# Mutating an antibody against a PIN domain-containing protein

The target is a PIN domain-containing protein from Companilactobacillus: MKPEKNKYLVLETNVLLESFLTYREVFTEYFKTMKVIERGEALRYETYSRLTDNYMSNIHRFIKVCDSYITKYHFEETVMAESLNKYFVVLIDAINCLDIDSDSIDHLSLEQSKAKIKSSEVEFMNTINFLVK

The starting binder is an antibody Fv: VH: EVQLVESGGGLVQPGGSLRLSCAASGFTSDYYFIHWVRQAPGKGLEWVAAIRLSDGITYYADSVKGRFTISADTSKNTAYLQMNSLRAEDTAVYYCSRAGILPRPPVWGQGTLVTVSS VL: DIQMTQSPSSLSASVGDRVTITCRASQDIFDWLAWYQQKPGKAPKLLIYSADTLVSGVPSRFSGSRSGTDFTLTISSLQPEDFATYYCQQSRSSRWTFGQGTKVEIK

Predicted starting complex, target first:
């Protein structure tokens, strides 16, 4: 029986949700920046290579946040952890819409990735719904 | 707790075939990869192949591409490595490993020995 | 593919020594680098992930660091159970690659 952990669990789950929402917006900005680069409107330093590096760096940072939370509360092998694995898989797969060598976008792949990402976001949020206020 | 057990190793002649199995107890998630990693006698670790269980996407090392096929039967919690056109340099202990995106210790099997010799 | 160049290939050390092993990635892998320990006849054991994060239960004498594409595993005071082969591994790609390994032997 761990009543103090239950109180901290609710608090830290809300912190995780806030982090998730923040990172969701960060990832959305990368897709917008892809189109800015495609239109030729990007600043000189805004390249697909730098965009990809920054995108992966932010995915890594959020992976560490999620891993810390899952480890602390022992959510390994739960539906929540599984949904986060899916989310990160579909986020990483989205890079495949870019051909960095040719500076081009596969727009079919991009729209498919956006749909998978949206679906995975909903799935994750559903897994923590009972833990947040 | 997830445990992996490899099987199917043995002695085979060059040009022959073997099928390795990686059986998981407690294996339930679609969003993990199964990797095969091999280690030739006295040599380092060499990644061989990977399959993502959710959609069956596969990756292969250049040294085995076209000869090896990784597959999975999620209903049996088992991954397979079909090895064809075997060569002496394929002689190794073959490990399977389960890994997700979240950084946790991957699950490793104990290994199964494949010997390719005349 | 991402190449991992590990050095040295072997070293001899005494109990109590400070041991340093390095890996260089052929391209940026962020901190998506793991260190494994392997003893003869055993599967590899993960020591460090994310370049510098120690796996729970691994002794604090193990540490990792990153400078750009250069990664270092350090054992601050070598113990008898640390005589093993060590590998770095990148996981930025689903096509994993390992360093060549470093065998740490008793002097």
């Amino acid at each position: 029986m761990k009543p103090e952990k239950n109180k901290y669990l609710v608090l830290e789950t809300n912190v995780l949700l806030e982090s998730f929402l923040t990172y969701r917006e960060v990832f959305t900005e990368y897709f917008k920046t892809m189109k800015v680069i495609e239109r030729g409107e990007a600043l000189r330093y805004e390249t697909y290579s730098r965009l990809t590096d920054n995108y992966m760096s932010n995915i890594h940072r959020f992976i560490k946040v999620c891993d810390s939370y899952i480890t602390k509360y022992h959510f390994e092998e739960t539906v929540m952890a599984e949904s986060l694995n899916k989310y990160f898989v579909v986020l990483i797969d989205a890079i495949n819409c870019l051909d960095i060598d040719s500076d081009s976008i596969d727009h079919l792949s991009l729209e498919q990735s956006k749909a998978k990402i949206k679906s995975s976001e909903v799935e994750f949020m559903n897994t923590i719904n009972f833990l947040v206020k | 707790e997830v445990q992996l057990v490899e099987s199917g190793g043995g002695l085979v002649q060059p040009g022959g075939s073997l099928r390795l199995s990686c059986a998981a107890s407690g294996f339930t998630s679609d969003y993990y990869f199964i990797h095969w990693v091999r280690q030739a006698p006295g040599k380092g670790l060499e990644w061989v192949a990977a399959i993502r269980l959710s959609d069956g996407i596969t990756y292969y090392a250049d040294s085995v591409k076209g000869r090896f096929t990784i597959s999975a039967d999620t209903s049996k919690n088992t991954a397979y490595l079909q090895m064809n056109s075997l060569r002496a340099e394929d002689t190794a202990v073959y490990y399977c490993s389960r890994a997700g995106i979240l950084p946790r210790p991957p699950v490793w099997g104990q290994g199964t020995l494949v010997t390719v010799s005349s | 593919d991402i190449q991992m160049t590990q050095s040295p290939s072997s070293l001899s050390a005494s109990v109590g020594d400070r041991v340093t092993i390095t890996c260089r990635a052929s391209q940026d892998i962020f901190d998506w680098l793991a260190w494994y320990q392997q003893k003869p006849g055993k599967a590899p054991k993960l020591l460090i992930y994310s370049a510098d994060t120690l796996v729970s239960g691994v002794p604090s004498r193990f540490s990792g660091s990153r400078s750009g594409t250069d990664f270092t595993l350090t054992i601050s005071s070598l113990q008898p159970e640390d005589f093993a082969t060590y590998y770095c591994q990148q996981s930025r790609s689903s096509r994993w690659t390992f360093g060549q390994g470093t065998k740490v032997e008793i002097k």

The site is mostly helical. Hydrophobic target residues, including M56, I63, F88, V89 and I92, lie among the acidic D67, E76, E77, E82 and D93 and the polar H60 and N85.

Antibody residues are marked HC (heavy chain) or LC (light chain) and numbered sequentially along each chain. All structures and effects described here are computed, not measured.

## HC Y31K

Is HC Y31K an upgrade?

Prediction: No, a large downgrade. In the starting design, this CDR-H1 tyrosine rests against target N85 and K86. With lysine, the antibody has no reliable placement, perhaps because a packing ring gives way to a positive charge near target K86.

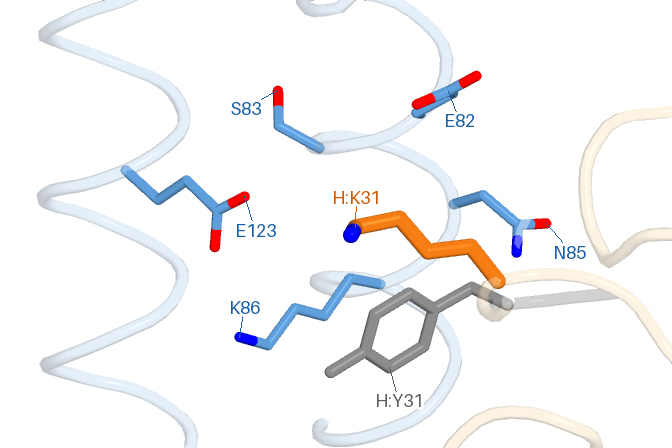
HC Y31K, with the old side chain gray, the new one orange, and target E82, S83, N85, K86 and E123 blue. These views use one predicted model apiece and draw its polar contacts as dashes; the description keeps to bonds found in a majority of the models.

## HC P103Y and LC Y49R

True or false: compared with the running best, HC P103Y with LC Y49R changes binding very little.

Prediction: True. In CDR-H3, HC Y103 trades proline's packing against target I63 and D67 for a backbone hydrogen bond to D67 and contact with E76. In the framework, LC R49 replaces a hydrogen bond to target D67 with a salt bridge and hydrogen-bonds to T71. Gains and losses may cancel, and neither mutation is kept.

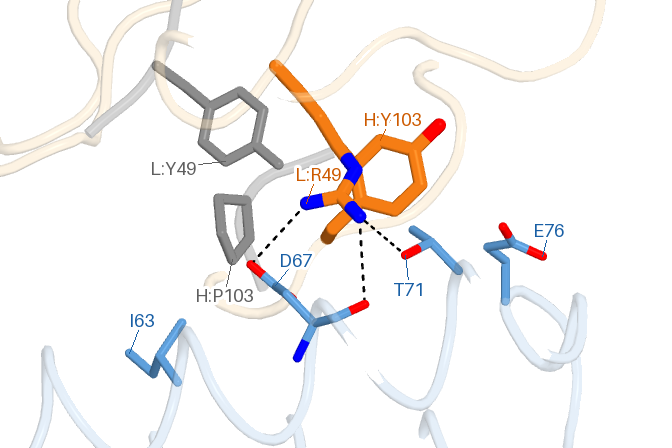
HC P103Y and LC Y49R beside target I63, D67, T71 and E76.

## HC P106L

In the computational model, does HC P106L tighten or loosen the complex?

Prediction: It tightens the complex greatly, and this variant becomes the running best. Neither proline nor leucine makes a steady target contact here, but neighboring HC P105 now lies against target E76 and E77. The benefit may be indirect, with the removal of a rigid proline letting CDR-H3 settle differently.

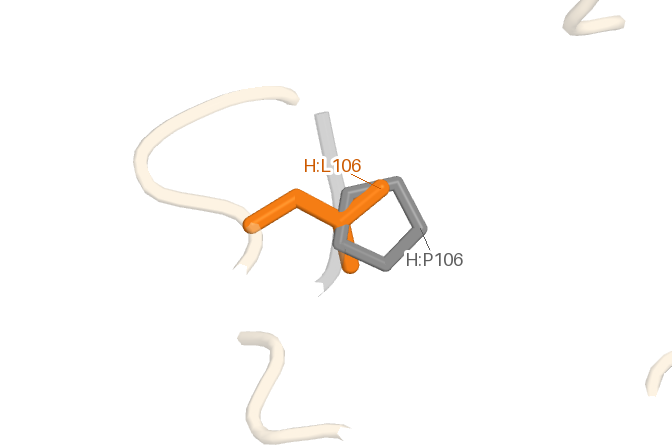
HC P106L, with no target residue close enough to draw.

## HC G100S

What's the binding verdict on HC G100S?

Prediction: Unfavorable, with much weaker binding. This CDR-H3 glycine only grazes target N85, whereas serine hydrogen-bonds to it. However, HC R98 loses its salt bridge to target E77, HC I101 leaves target I63, and HC R104 switches its salt bridge from target E76 to D67. Even a small side chain seems to disturb the loop.

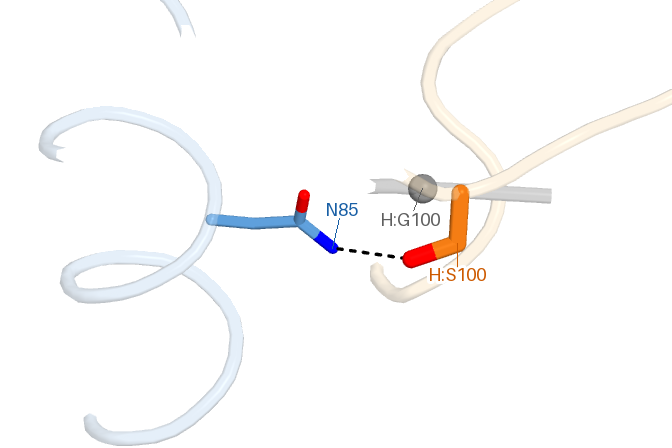
HC G100S beside target N85.

## HC S29N and HC R52T

Would HC S29N with HC R52T be considered an affinity-maturing change?

Prediction: No, it erodes affinity. HC N29 adds a hydrogen bond to the existing contact with target E82. In CDR-H2, HC T52 gives up arginine's salt bridge to target D93 and its packing against V89. CDR-H1 gains contacts but brings HC D30 near the like-charged target E82, while CDR-H3 loses its salt bridges to target E76 and E77. Poorer charge pairing is a plausible cause, and either mutation could be responsible.

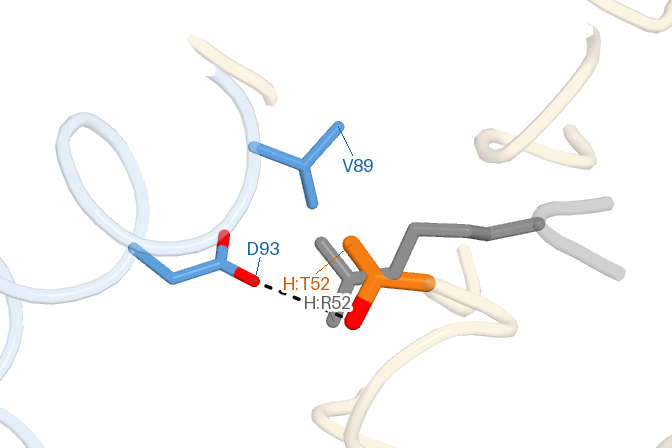
HC R52T beside target V89 and D93.

## HC Y31R and LC R92Y

Is HC Y31R with LC R92Y an upgrade?

Prediction: No, a steep downgrade. In the running best, HC Y31 lightly brushes target N85, K86 and V89, and LC R92 in CDR-L3 skims target M56. The variant cannot be placed with confidence. This echoes HC Y31K, although the LC mutation may contribute.

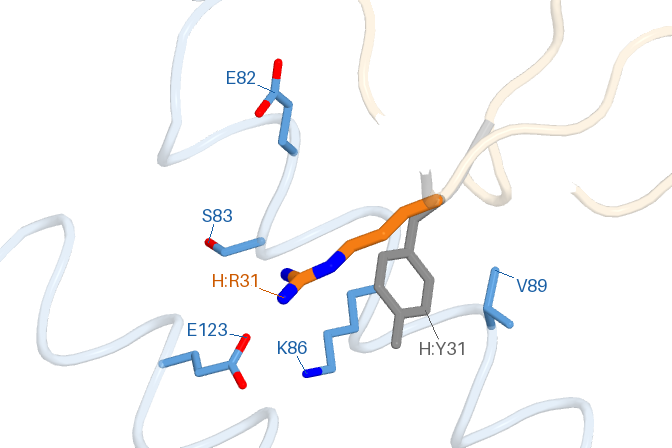
HC Y31R laid onto the earlier design's pose, near target E82, S83, K86, V89 and E123.

## LC F30L

True or false: compared with the running best, LC F30L changes binding very little.

Prediction: True. The CDR-L1 phenylalanine covers target M56, S57 and H60, while leucine retains only M56. That suggests the hydrophobic contact with methionine is the useful part. The running best keeps phenylalanine.

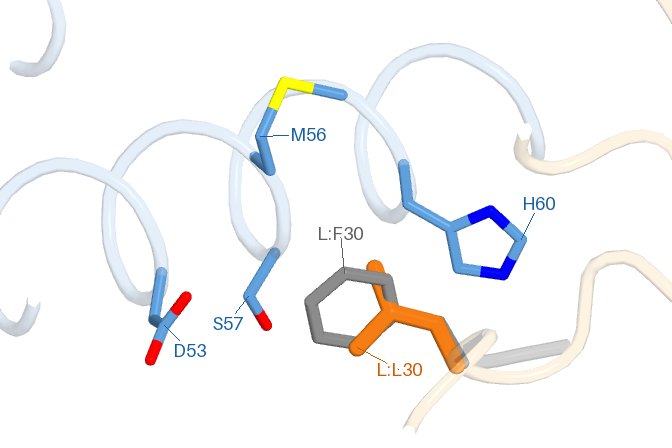
LC F30L beside target D53, M56, S57 and H60.

## HC Y31R and LC F30Y

In the computational model, does HC Y31R with LC F30Y tighten or loosen the complex?

Prediction: It loosens the complex severely. HC Y31's light contacts around target K86 and LC F30's packing against target M56, S57 and H60 give way to an uncertain pose. Every variant with a positive residue at HC 31 behaves this way, so this says little about LC F30Y alone.

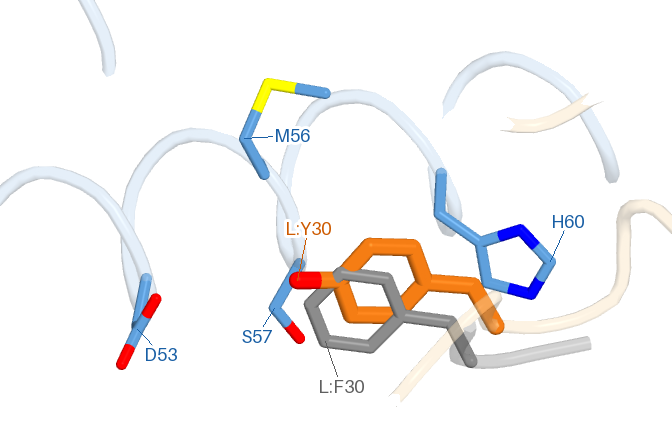
LC F30Y laid onto the earlier design's pose, near target D53, M56, S57 and H60.

## HC S54Y and HC I101W

What's the binding verdict on HC S54Y with HC I101W?

Prediction: Favorable, with stronger binding, and both mutations join the running best. HC W101 keeps isoleucine's backbone hydrogen bond to target N85 and its packing against F88, V89 and I92, though not I63. In CDR-H2, HC Y54 just reaches target V89, where serine has no steady contact. HC L102 also gains target I70. The larger rings may cover this hydrophobic surface better, but their contributions cannot be separated.

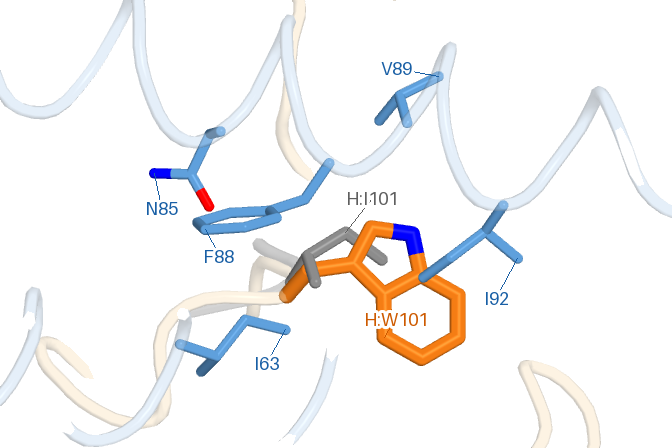
HC I101W beside target I63, N85, F88, V89 and I92.

## HC G100S beside HC W101

Would HC G100S, now next to tryptophan, be considered an affinity-maturing change?

Prediction: No, it erodes affinity. Serine again turns a faint contact with target N85 into a hydrogen bond, but HC W101 and HC L102 lose their backbone bonds to that residue. In both backgrounds, the new bond appears to cost the loop more than it supplies.

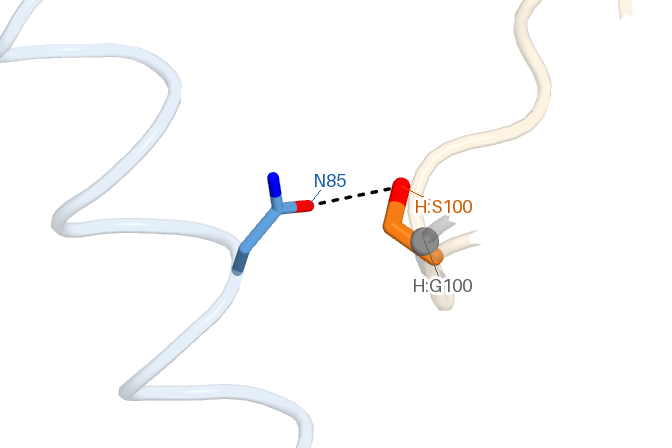
HC G100S with target N85.

## HC Y32F

Is HC Y32F an upgrade?

Prediction: No, a major downgrade. This CDR-H1 tyrosine makes only glancing contact with target E76, E77 and N85, and phenylalanine retains just the last. The hydroxyl may suit these acidic surroundings, but such faint contacts do not explain the size of the loss.

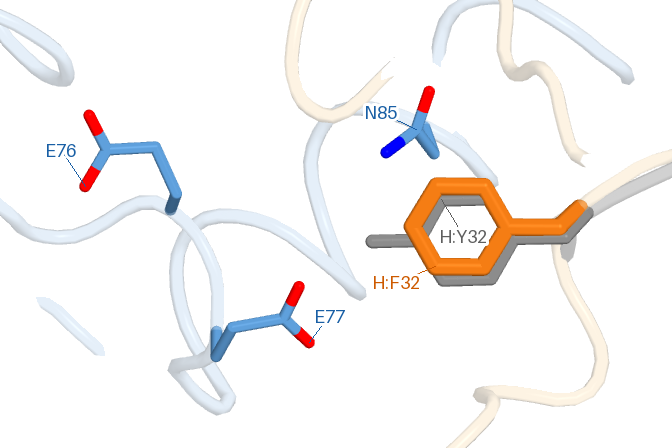
HC Y32F beside target E76, E77 and N85.

## HC Y32G and LC F30D

True or false: compared with the running best, HC Y32G with LC F30D changes binding very little.

Prediction: False; binding deteriorates sharply, and no dependable pose emerges. Glycine removes the tyrosine near target E76, E77 and N85, while aspartate puts a charge where a ring meets target M56, S57 and H60. Either could hurt, though HC Y32F suggests that losing the tyrosine is already costly.

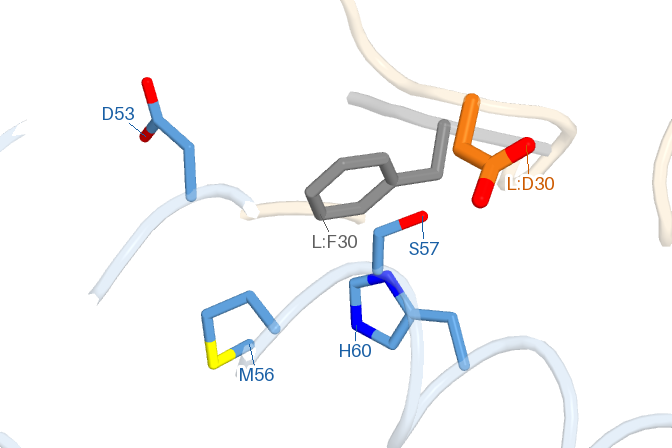
LC F30D beside target D53, M56, S57 and H60.

## HC R52K and LC D31G

In the computational model, does HC R52K with LC D31G tighten or loosen the complex?

Prediction: It tightens the complex, and both mutations are carried forward. HC K52 preserves the salt bridge to target D93 but drops the packing against V89. In CDR-L1, LC G31 exchanges packing against target H60 and a salt bridge to K64 for a backbone hydrogen bond to H60.

Elsewhere, HC S29 and HC Y32 gain hydrogen bonds to target E82, LC S50 meets target K64, and HC W101 loses its backbone bond to target N85. The gain may reflect a broader adjustment, and neither mutation can be credited alone.

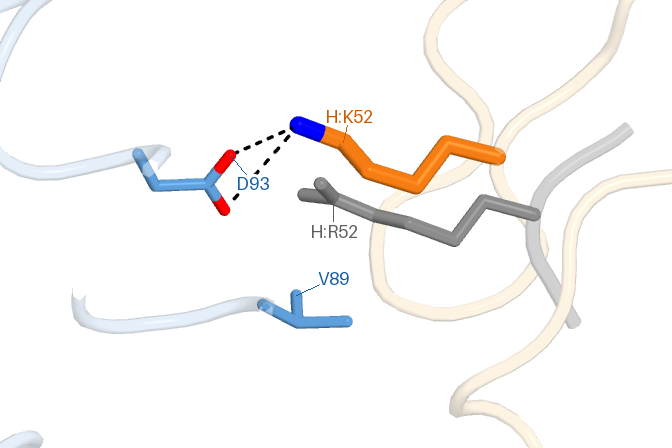
HC R52K beside target V89 and D93.

## HC G100P and LC R92E

What's the binding verdict on HC G100P with LC R92E?

Prediction: Unfavorable, with far weaker binding and no trustworthy pose. In the running best, LC R92 forms a salt bridge with target D53, which glutamate would likely repel. Proline may also distort CDR-H3 where glycine brushes target N85. Either could explain the result.

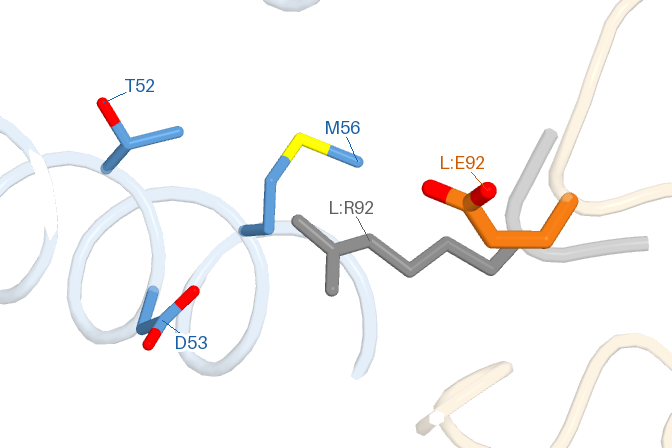
LC R92E beside target T52, D53 and M56.

## What does this target want from a binder?

The overall best design carries HC R52K, HC S54Y, HC I101W, HC P106L and LC D31G. Its interface is confidently modelled, and its predicted binding is far better than that of the start.

Its sequence is: VH: EVQLVESGGGLVQPGGSLRLSCAASGFTSDYYFIHWVRQAPGKGLEWVAAIKLYDGITYYADSVKGRFTISADTSKNTAYLQMNSLRAEDTAVYYCSRAGWLPRPLVWGQGTLVTVSS VL: DIQMTQSPSSLSASVGDRVTITCRASQDIFGWLAWYQQKPGKAPKLLIYSADTLVSGVPSRFSGSRSGTDFTLTISSLQPEDFATYYCQQSRSSRWTFGQGTKVEIK

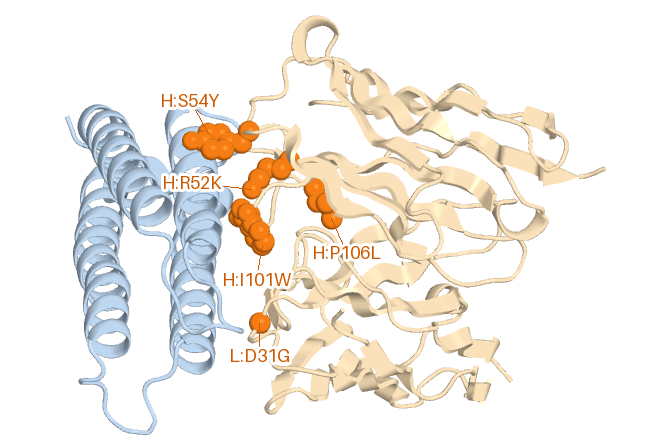
The whole final complex, with the target pale blue, the binder pale orange and side chains that differ from the start as orange spheres.

The predictions favor a hydrophobic center. HC W101, L102 and P103 cover target I63, I70, F88, V89 and I92, with a backbone hydrogen bond from HC L102 to target N85. LC F30 and W32 cover target M56, and leucine serves about as well at LC 30.

Around that center, they favor positive side chains facing the target's acids: HC K52 with D93, HC R98 with E77, HC R104 with E76 and LC R92 with D53. Positions with little or no direct contact matter too, with glycine preferred at HC 100, leucine over proline at HC 106, and tyrosine at HC 31 and HC 32.

The predictions argue against a positive charge at HC 31, removing the hydroxyl at HC 32, or adding a side chain at HC 100, even one that makes a new hydrogen bond.